The target is a winged helix-turn-helix DNA-binding protein from Streptosporangiaceae.

Target sequence: MTSDGDHPGRHSWTFLSNHAHVLACLDRDPDATMREVAAQVGITLRGVQAIVADLAREGYVHVERQGRRNHYTVLRDRPLRHPLERHASVGGLLGALRPEQAAHRADVG

Starting nanobody, numbered sequentially along the chain: EVQLVESGGGLVQAGGSLRLSCVASGISVADSALAWYRQPPGNERDWVATIARYIPLYADSVKGRFTVSRDNAKNTLYLQMNSLEPEDTATYYCWDEVNLIWGQGTLVTVSS

All structures here are computed, and each reported effect rests on a prediction model's score for the interface rather than on a measurement.

## Design 1

Q: What happens when the nanobody's CDR2 takes the replacement R53I?

A: The modelled interface deteriorates relative to the parent sequence, at this point the starting nanobody. R53 lies against the target's helical R57 and E58, forming a salt bridge with E58. Isoleucine cannot pair with that charge, which may be why the variant has no reliable pose.

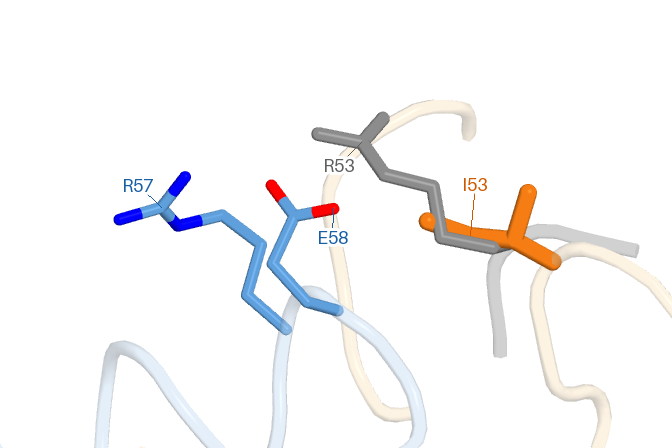
R53I overlaid on the parent's pose near target R57 and E58, with the old side chain gray, the new one orange and target residues blue. These views use one predicted model apiece and draw its polar contacts as dashes; the text follows the consensus of the predictions, so the two can differ.

## Design 2

Q: How does D31W, in CDR1, compare?

A: It is inferior by the score. D31 only grazes target R57, yet with tryptophan there the model cannot place the nanobody with confidence. An acidic group near that arginine may matter more than the slight contact suggests.

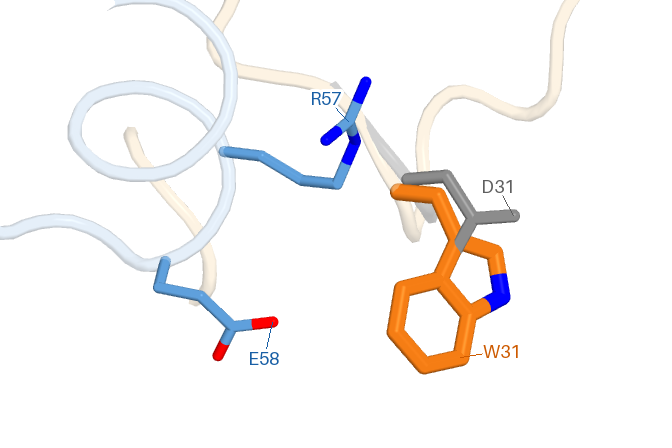
D31W beside target R57 and E58.

## Design 3

Q: What does V98Y do in CDR3?

A: The modelled interaction gets weaker. V98 rests against the target helix at A53 and R57, while the tyrosine variant finds no dependable pose. The spot may be too tight for an aromatic ring.

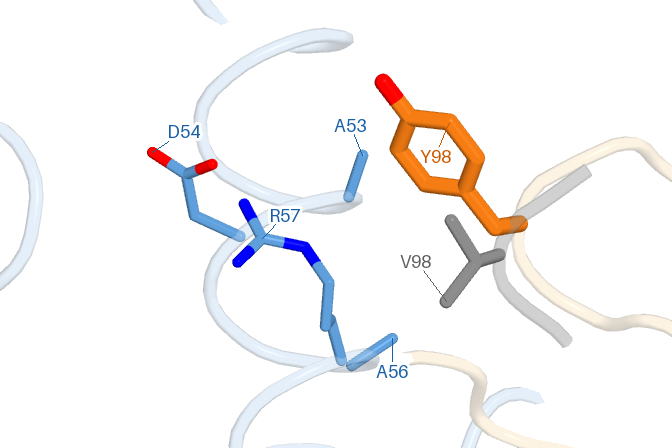
V98Y overlaid on the parent's pose, with target A53, D54, A56 and R57.

## Design 4

Q: And L100A, further along CDR3?

A: This replacement is predicted to diminish binding. L100 merely brushes the target's strand residues V63 and N70, but with alanine the placement becomes uncertain. Such light contacts do not explain the loss.

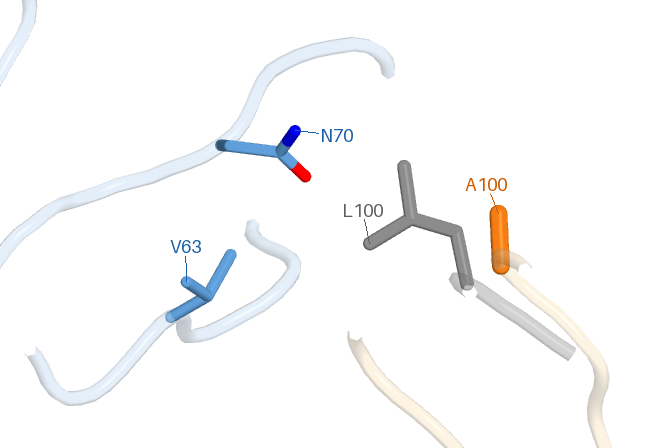
L100A overlaid on the parent's pose, with target V63 and N70.

## Design 5

Q: What comes of pairing a CDR2 and a CDR3 replacement, A52S+L100F?

A: The modelled interface improves, and this becomes the parent sequence. F100 settles against M34 on a target helix, a good match between an aromatic ring and a flexible, nonpolar side chain. S52, like the alanine before it, skims target A56, R57 and G59, and now E58 too.

Nearby, the nanobody's R53 gains a backbone-to-backbone hydrogen bond with target R57. Its Y54 comes to rest on target L75 and R78, while its I55 leaves R78. This design alone cannot divide the credit between the two replacements.

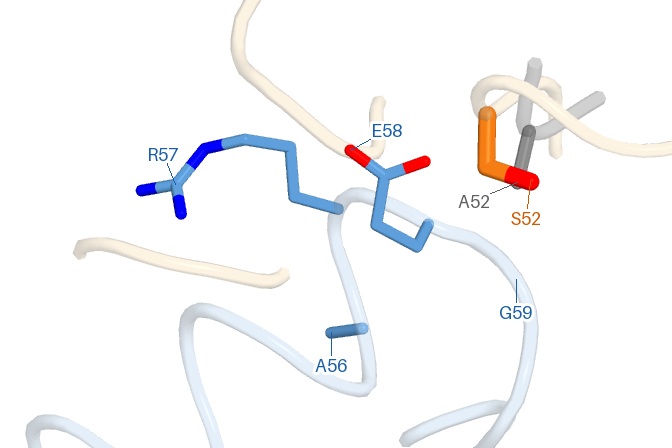
A52S with target A56, R57, E58 and G59.

## Design 6

Q: What is the effect of S32D in CDR1?

A: It is predicted to boost binding, and it joins the parent sequence. Serine hardly reaches target R57, whereas aspartate forms a salt bridge with it. The charge pair apparently outweighs the loss of a hydrogen bond from the nanobody's D31 backbone to the same arginine.

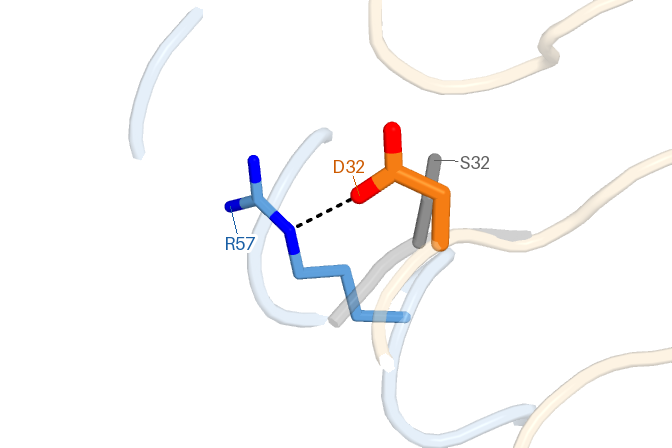
S32D beside target R57.

## Design 7

Q: How does the nanobody respond to S52L?

A: The modelled interaction gets weaker. In place of serine's light touch, leucine presses against target G59, V61, H62 and L75, and the nanobody's T50 meets H62. However, its A33 loses target A56, and its R53 loses both the packing and the backbone hydrogen bond with target R57. The larger side chain seems to lever the nanobody off the helix, so added contacts need not mean a better fit.

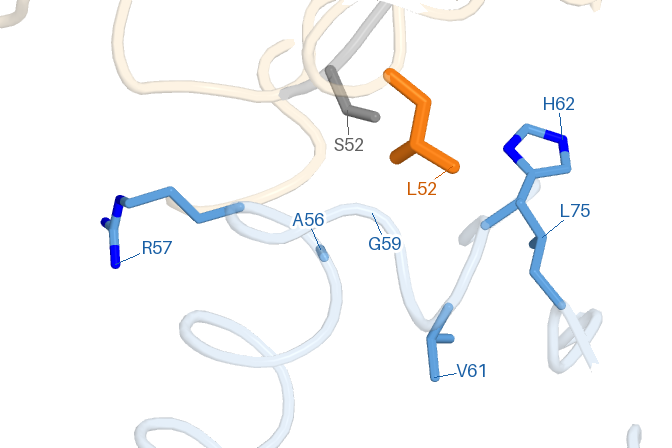
S52L with target A56, R57, G59, V61, H62 and L75.

## Design 8

Q: What about S52T at the same position?

A: The modelled interface deteriorates sharply, and no convincing pose emerges. Threonine keeps serine's hydroxyl but adds a methyl group close to the backbone. There may be no room for that branch beside target A56, R57 and G59.

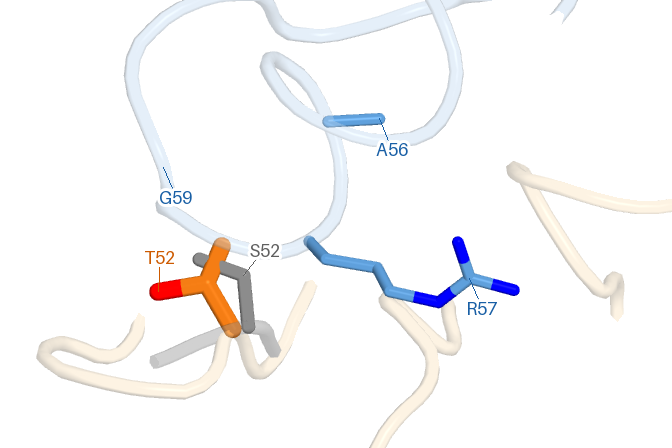
S52T with target A56, R57 and G59.

## Design 9

Q: How does V98Y fare now that the parent sequence carries S32D+A52S+L100F?

A: It is far inferior by the score. Valine still sits against target A53 and R57, and tyrosine again leaves the pose unresolved. The same direction in two backgrounds strengthens the inference that this site wants a compact side chain.

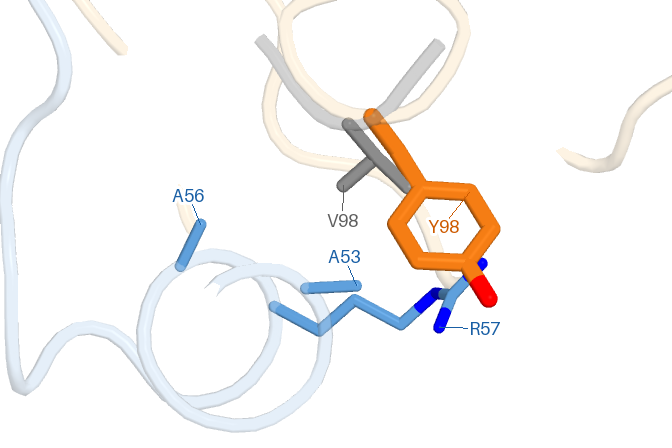
V98Y overlaid on the parent's pose, with target A53, A56 and R57.

## Design 10

Q: What follows from S52A, which restores the starting residue?

A: Predicted binding is greatly diminished, and the model loses confidence in the placement. Serine therefore matters in this background, despite its faint contact with target A56, R57 and G59. Its hydroxyl might help shape CDR2, but the contacts do not establish a cause.

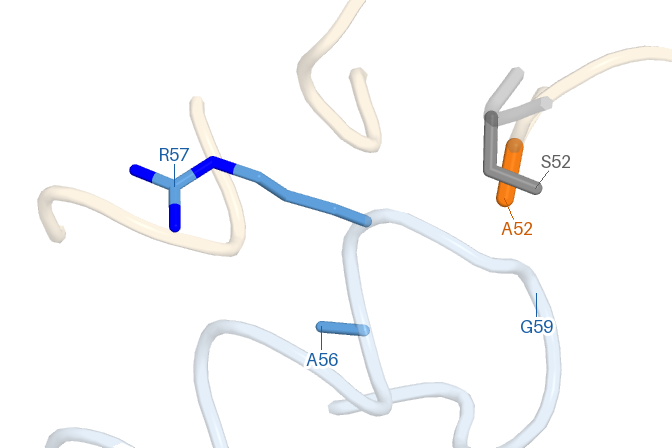
S52A with target A56, R57 and G59.

## Design 11

Q: What if two positions revert together, S52A+F100L?

A: The modelled interaction gets much weaker. A52 skims the same target residues as serine, while L100 gives up M34 and only brushes V63, R65 and N70. The nanobody's R53 loses its packing and backbone bond with target R57, and its Y54 leaves target L75. New contacts, a hydrogen bond from its W95 to the target's V63 backbone and packing of its E97 against H62, evidently do not compensate.

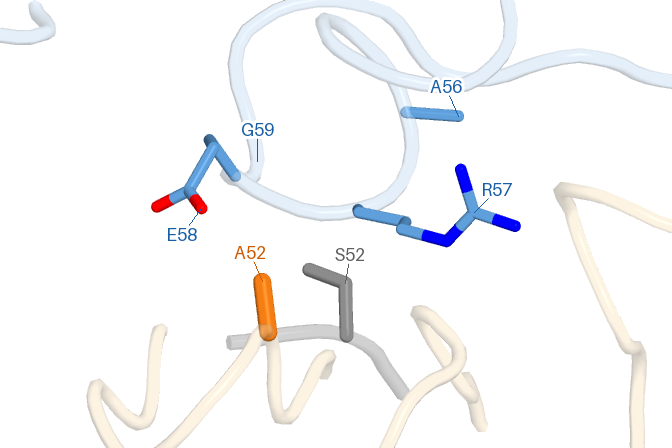
S52A, from the double replacement, with target A56, R57, E58 and G59.

## Design 12

Q: Where does E97A, in CDR3, lead?

A: The design is superior by the score and becomes the parent sequence. E97 lies against target V63 and hydrogen-bonds to its backbone and to H62; alanine keeps only a slight touch on V63. The nanobody's framework residue W47 now hydrogen-bonds to H62, and its T50 nestles against that histidine. Burying a charged group is costly, so removing the glutamate may relieve a penalty while freeing H62 for other partners.

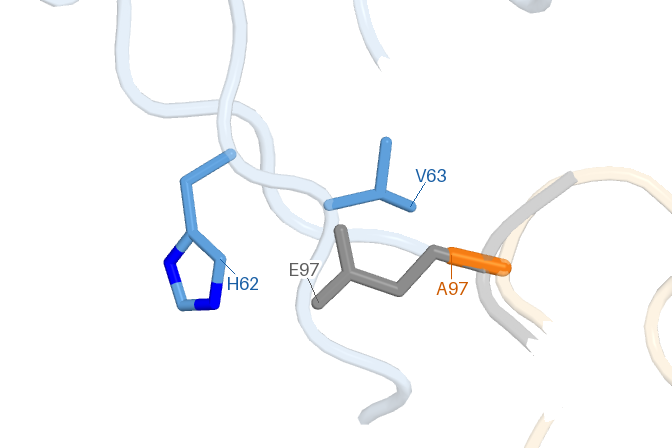
E97A with target H62 and V63.

## Design 13

Q: What does F100L do on its own?

A: The modelled interface deteriorates. Phenylalanine reaches target M34, whereas leucine just grazes N70. With nothing else replaced, this supports a contribution from the ring itself, probably through its contact with the methionine.

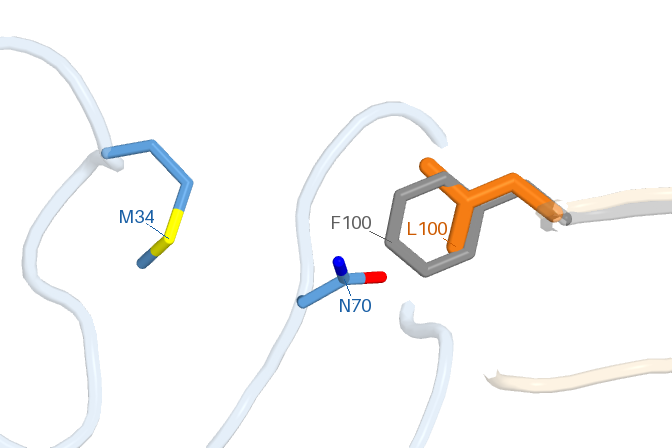
F100L with target M34 and N70.

## Design 14

Q: How does W95L, at the start of CDR3, turn out?

A: It is predicted to diminish binding greatly, and no trustworthy pose remains. W95 covers V63 and R65 on the target's strand. A broad aromatic face suits both valine and the long side chain of arginine, and leucine probably cannot span the two.

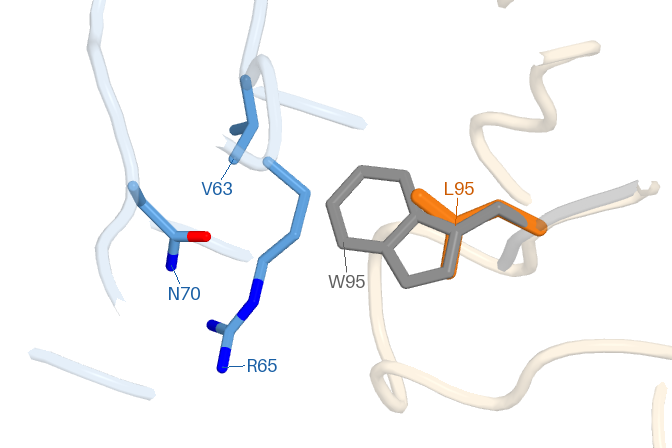
W95L overlaid on the parent's pose, with target V63, R65 and N70.

## Design 15

Q: Back in CDR1, what is the result of D31L?

A: The modelled interaction gets far weaker. Aspartate's slight contact with target R57 gives way to a leucine with no consistent partner, and the pose shifts. The nanobody's Y54 loses target G59, and its L57 loses target L75. As with tryptophan, a hydrophobic residue here may remove useful negative charge or disturb the loop.

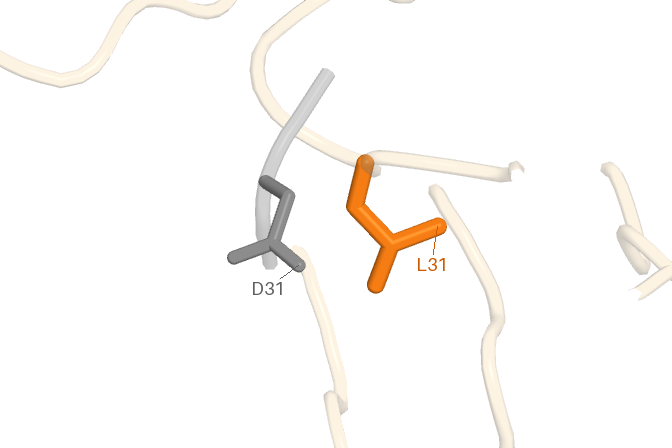
D31L with the parent nanobody overlaid on the new pose, where no target residue is near enough to draw.

## Design 16

Q: What happens with two neighbouring CDR2 replacements, R53N+Y54L?

A: The design is far inferior by the score, and its placement is unreliable. In the parent sequence, R53 engages target R57 and E58, while Y54 spreads over the target's loop residues G59, L75 and R78. The pair removes both a positive charge and an aromatic ring, so neither replacement can be singled out.

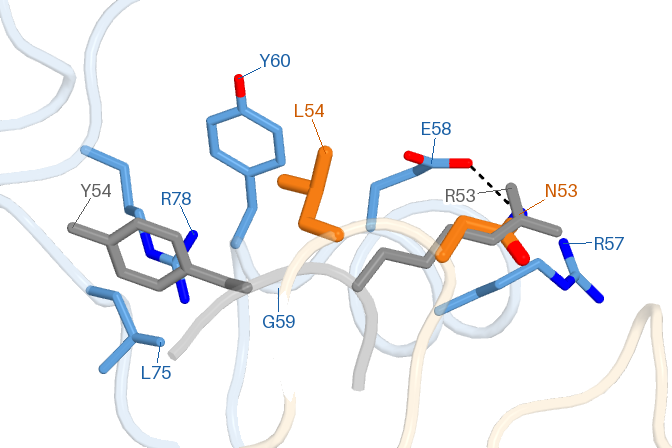
R53N+Y54L with target R57, E58, G59, Y60, L75 and R78.

## Design 17

Q: How does R53T compare with the parent sequence?

A: The modelled interface deteriorates. Threonine keeps the backbone-to-backbone bond with target R57 and makes further hydrogen bonds to that residue's backbone and to E58. Yet arginine's packing and its salt bridge with E58 are gone, as is the bridge from the nanobody's D32 to target R57. Neutral hydrogen bonds appear not to make up for the two charge pairs.

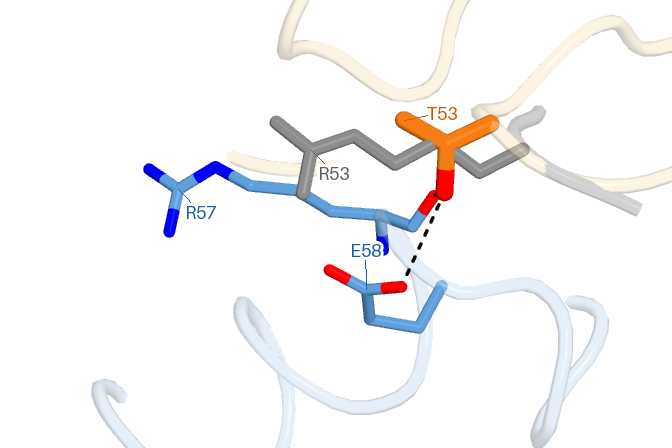
R53T with target R57 and E58.

## Design 18

Q: What does Y54R do in CDR2?

A: Predicted binding is strongly diminished, and the model cannot settle on a pose. Tyrosine offers a flat surface to target G59, L75 and R78. Arginine probably suits the leucine less well and may repel R78.

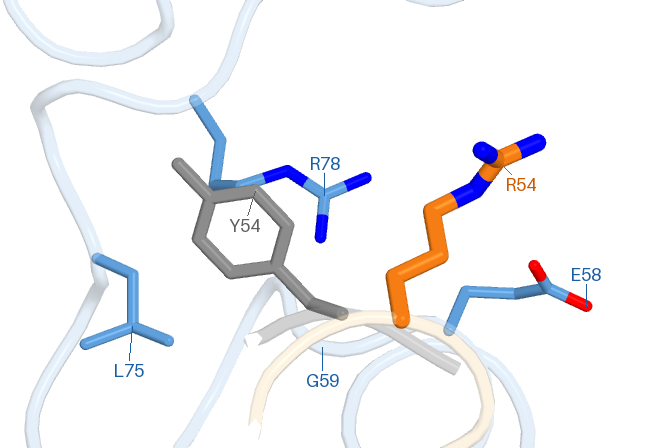
Y54R with target E58, G59, L75 and R78.

## What this target wants

The best sequence is design 12, carrying S32D+A52S+E97A+L100F. It is far superior to the start by the score, although confidence in its predicted interface is only moderate.

Final sequence: EVQLVESGGGLVQAGGSLRLSCVASGISVADDALAWYRQPPGNERDWVATISRYIPLYADSVKGRFTVSRDNAKNTLYLQMNSLEPEDTATYYCWDAVNFIWGQGTLVTVSS

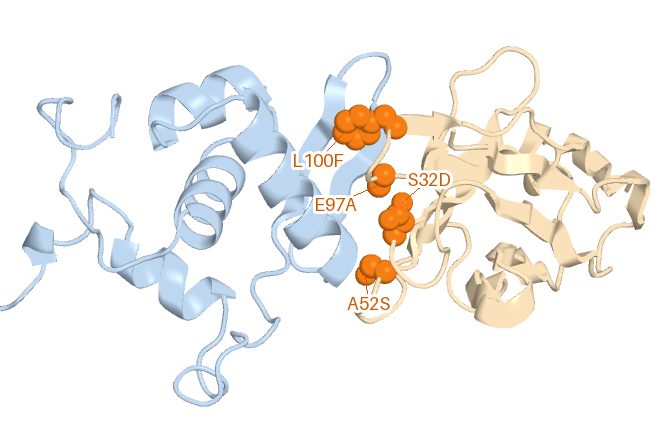
The whole final complex, with the target pale blue, the nanobody pale orange and side chains that differ from the start as orange spheres.

At the target's helix, the predictions favor complementary charges: the nanobody's D32 for target R57, and its R53 for target E58. They also favor keeping the acidic D31 and a compact V98. At nanobody position 52, serine does better than alanine, threonine or leucine.

Elsewhere they favor aromatic rings on the nanobody: Y54 over target G59, L75 and R78, W95 over V63 and R65, and F100 against M34. Alanine is preferred to glutamate at position 97, leaving target H62 to hydrogen-bond with the nanobody's W47 and T50. Its A33 meets target A56, its L57 meets H62 and L75, and its framework Y37 and W102 meet R65, though none of these was varied.

The predictions argue against large hydrophobic residues at nanobody position 31, extra bulk at 52 or 98, loss of the positive charge at 53, and giving up the rings at 54, 95 or 100.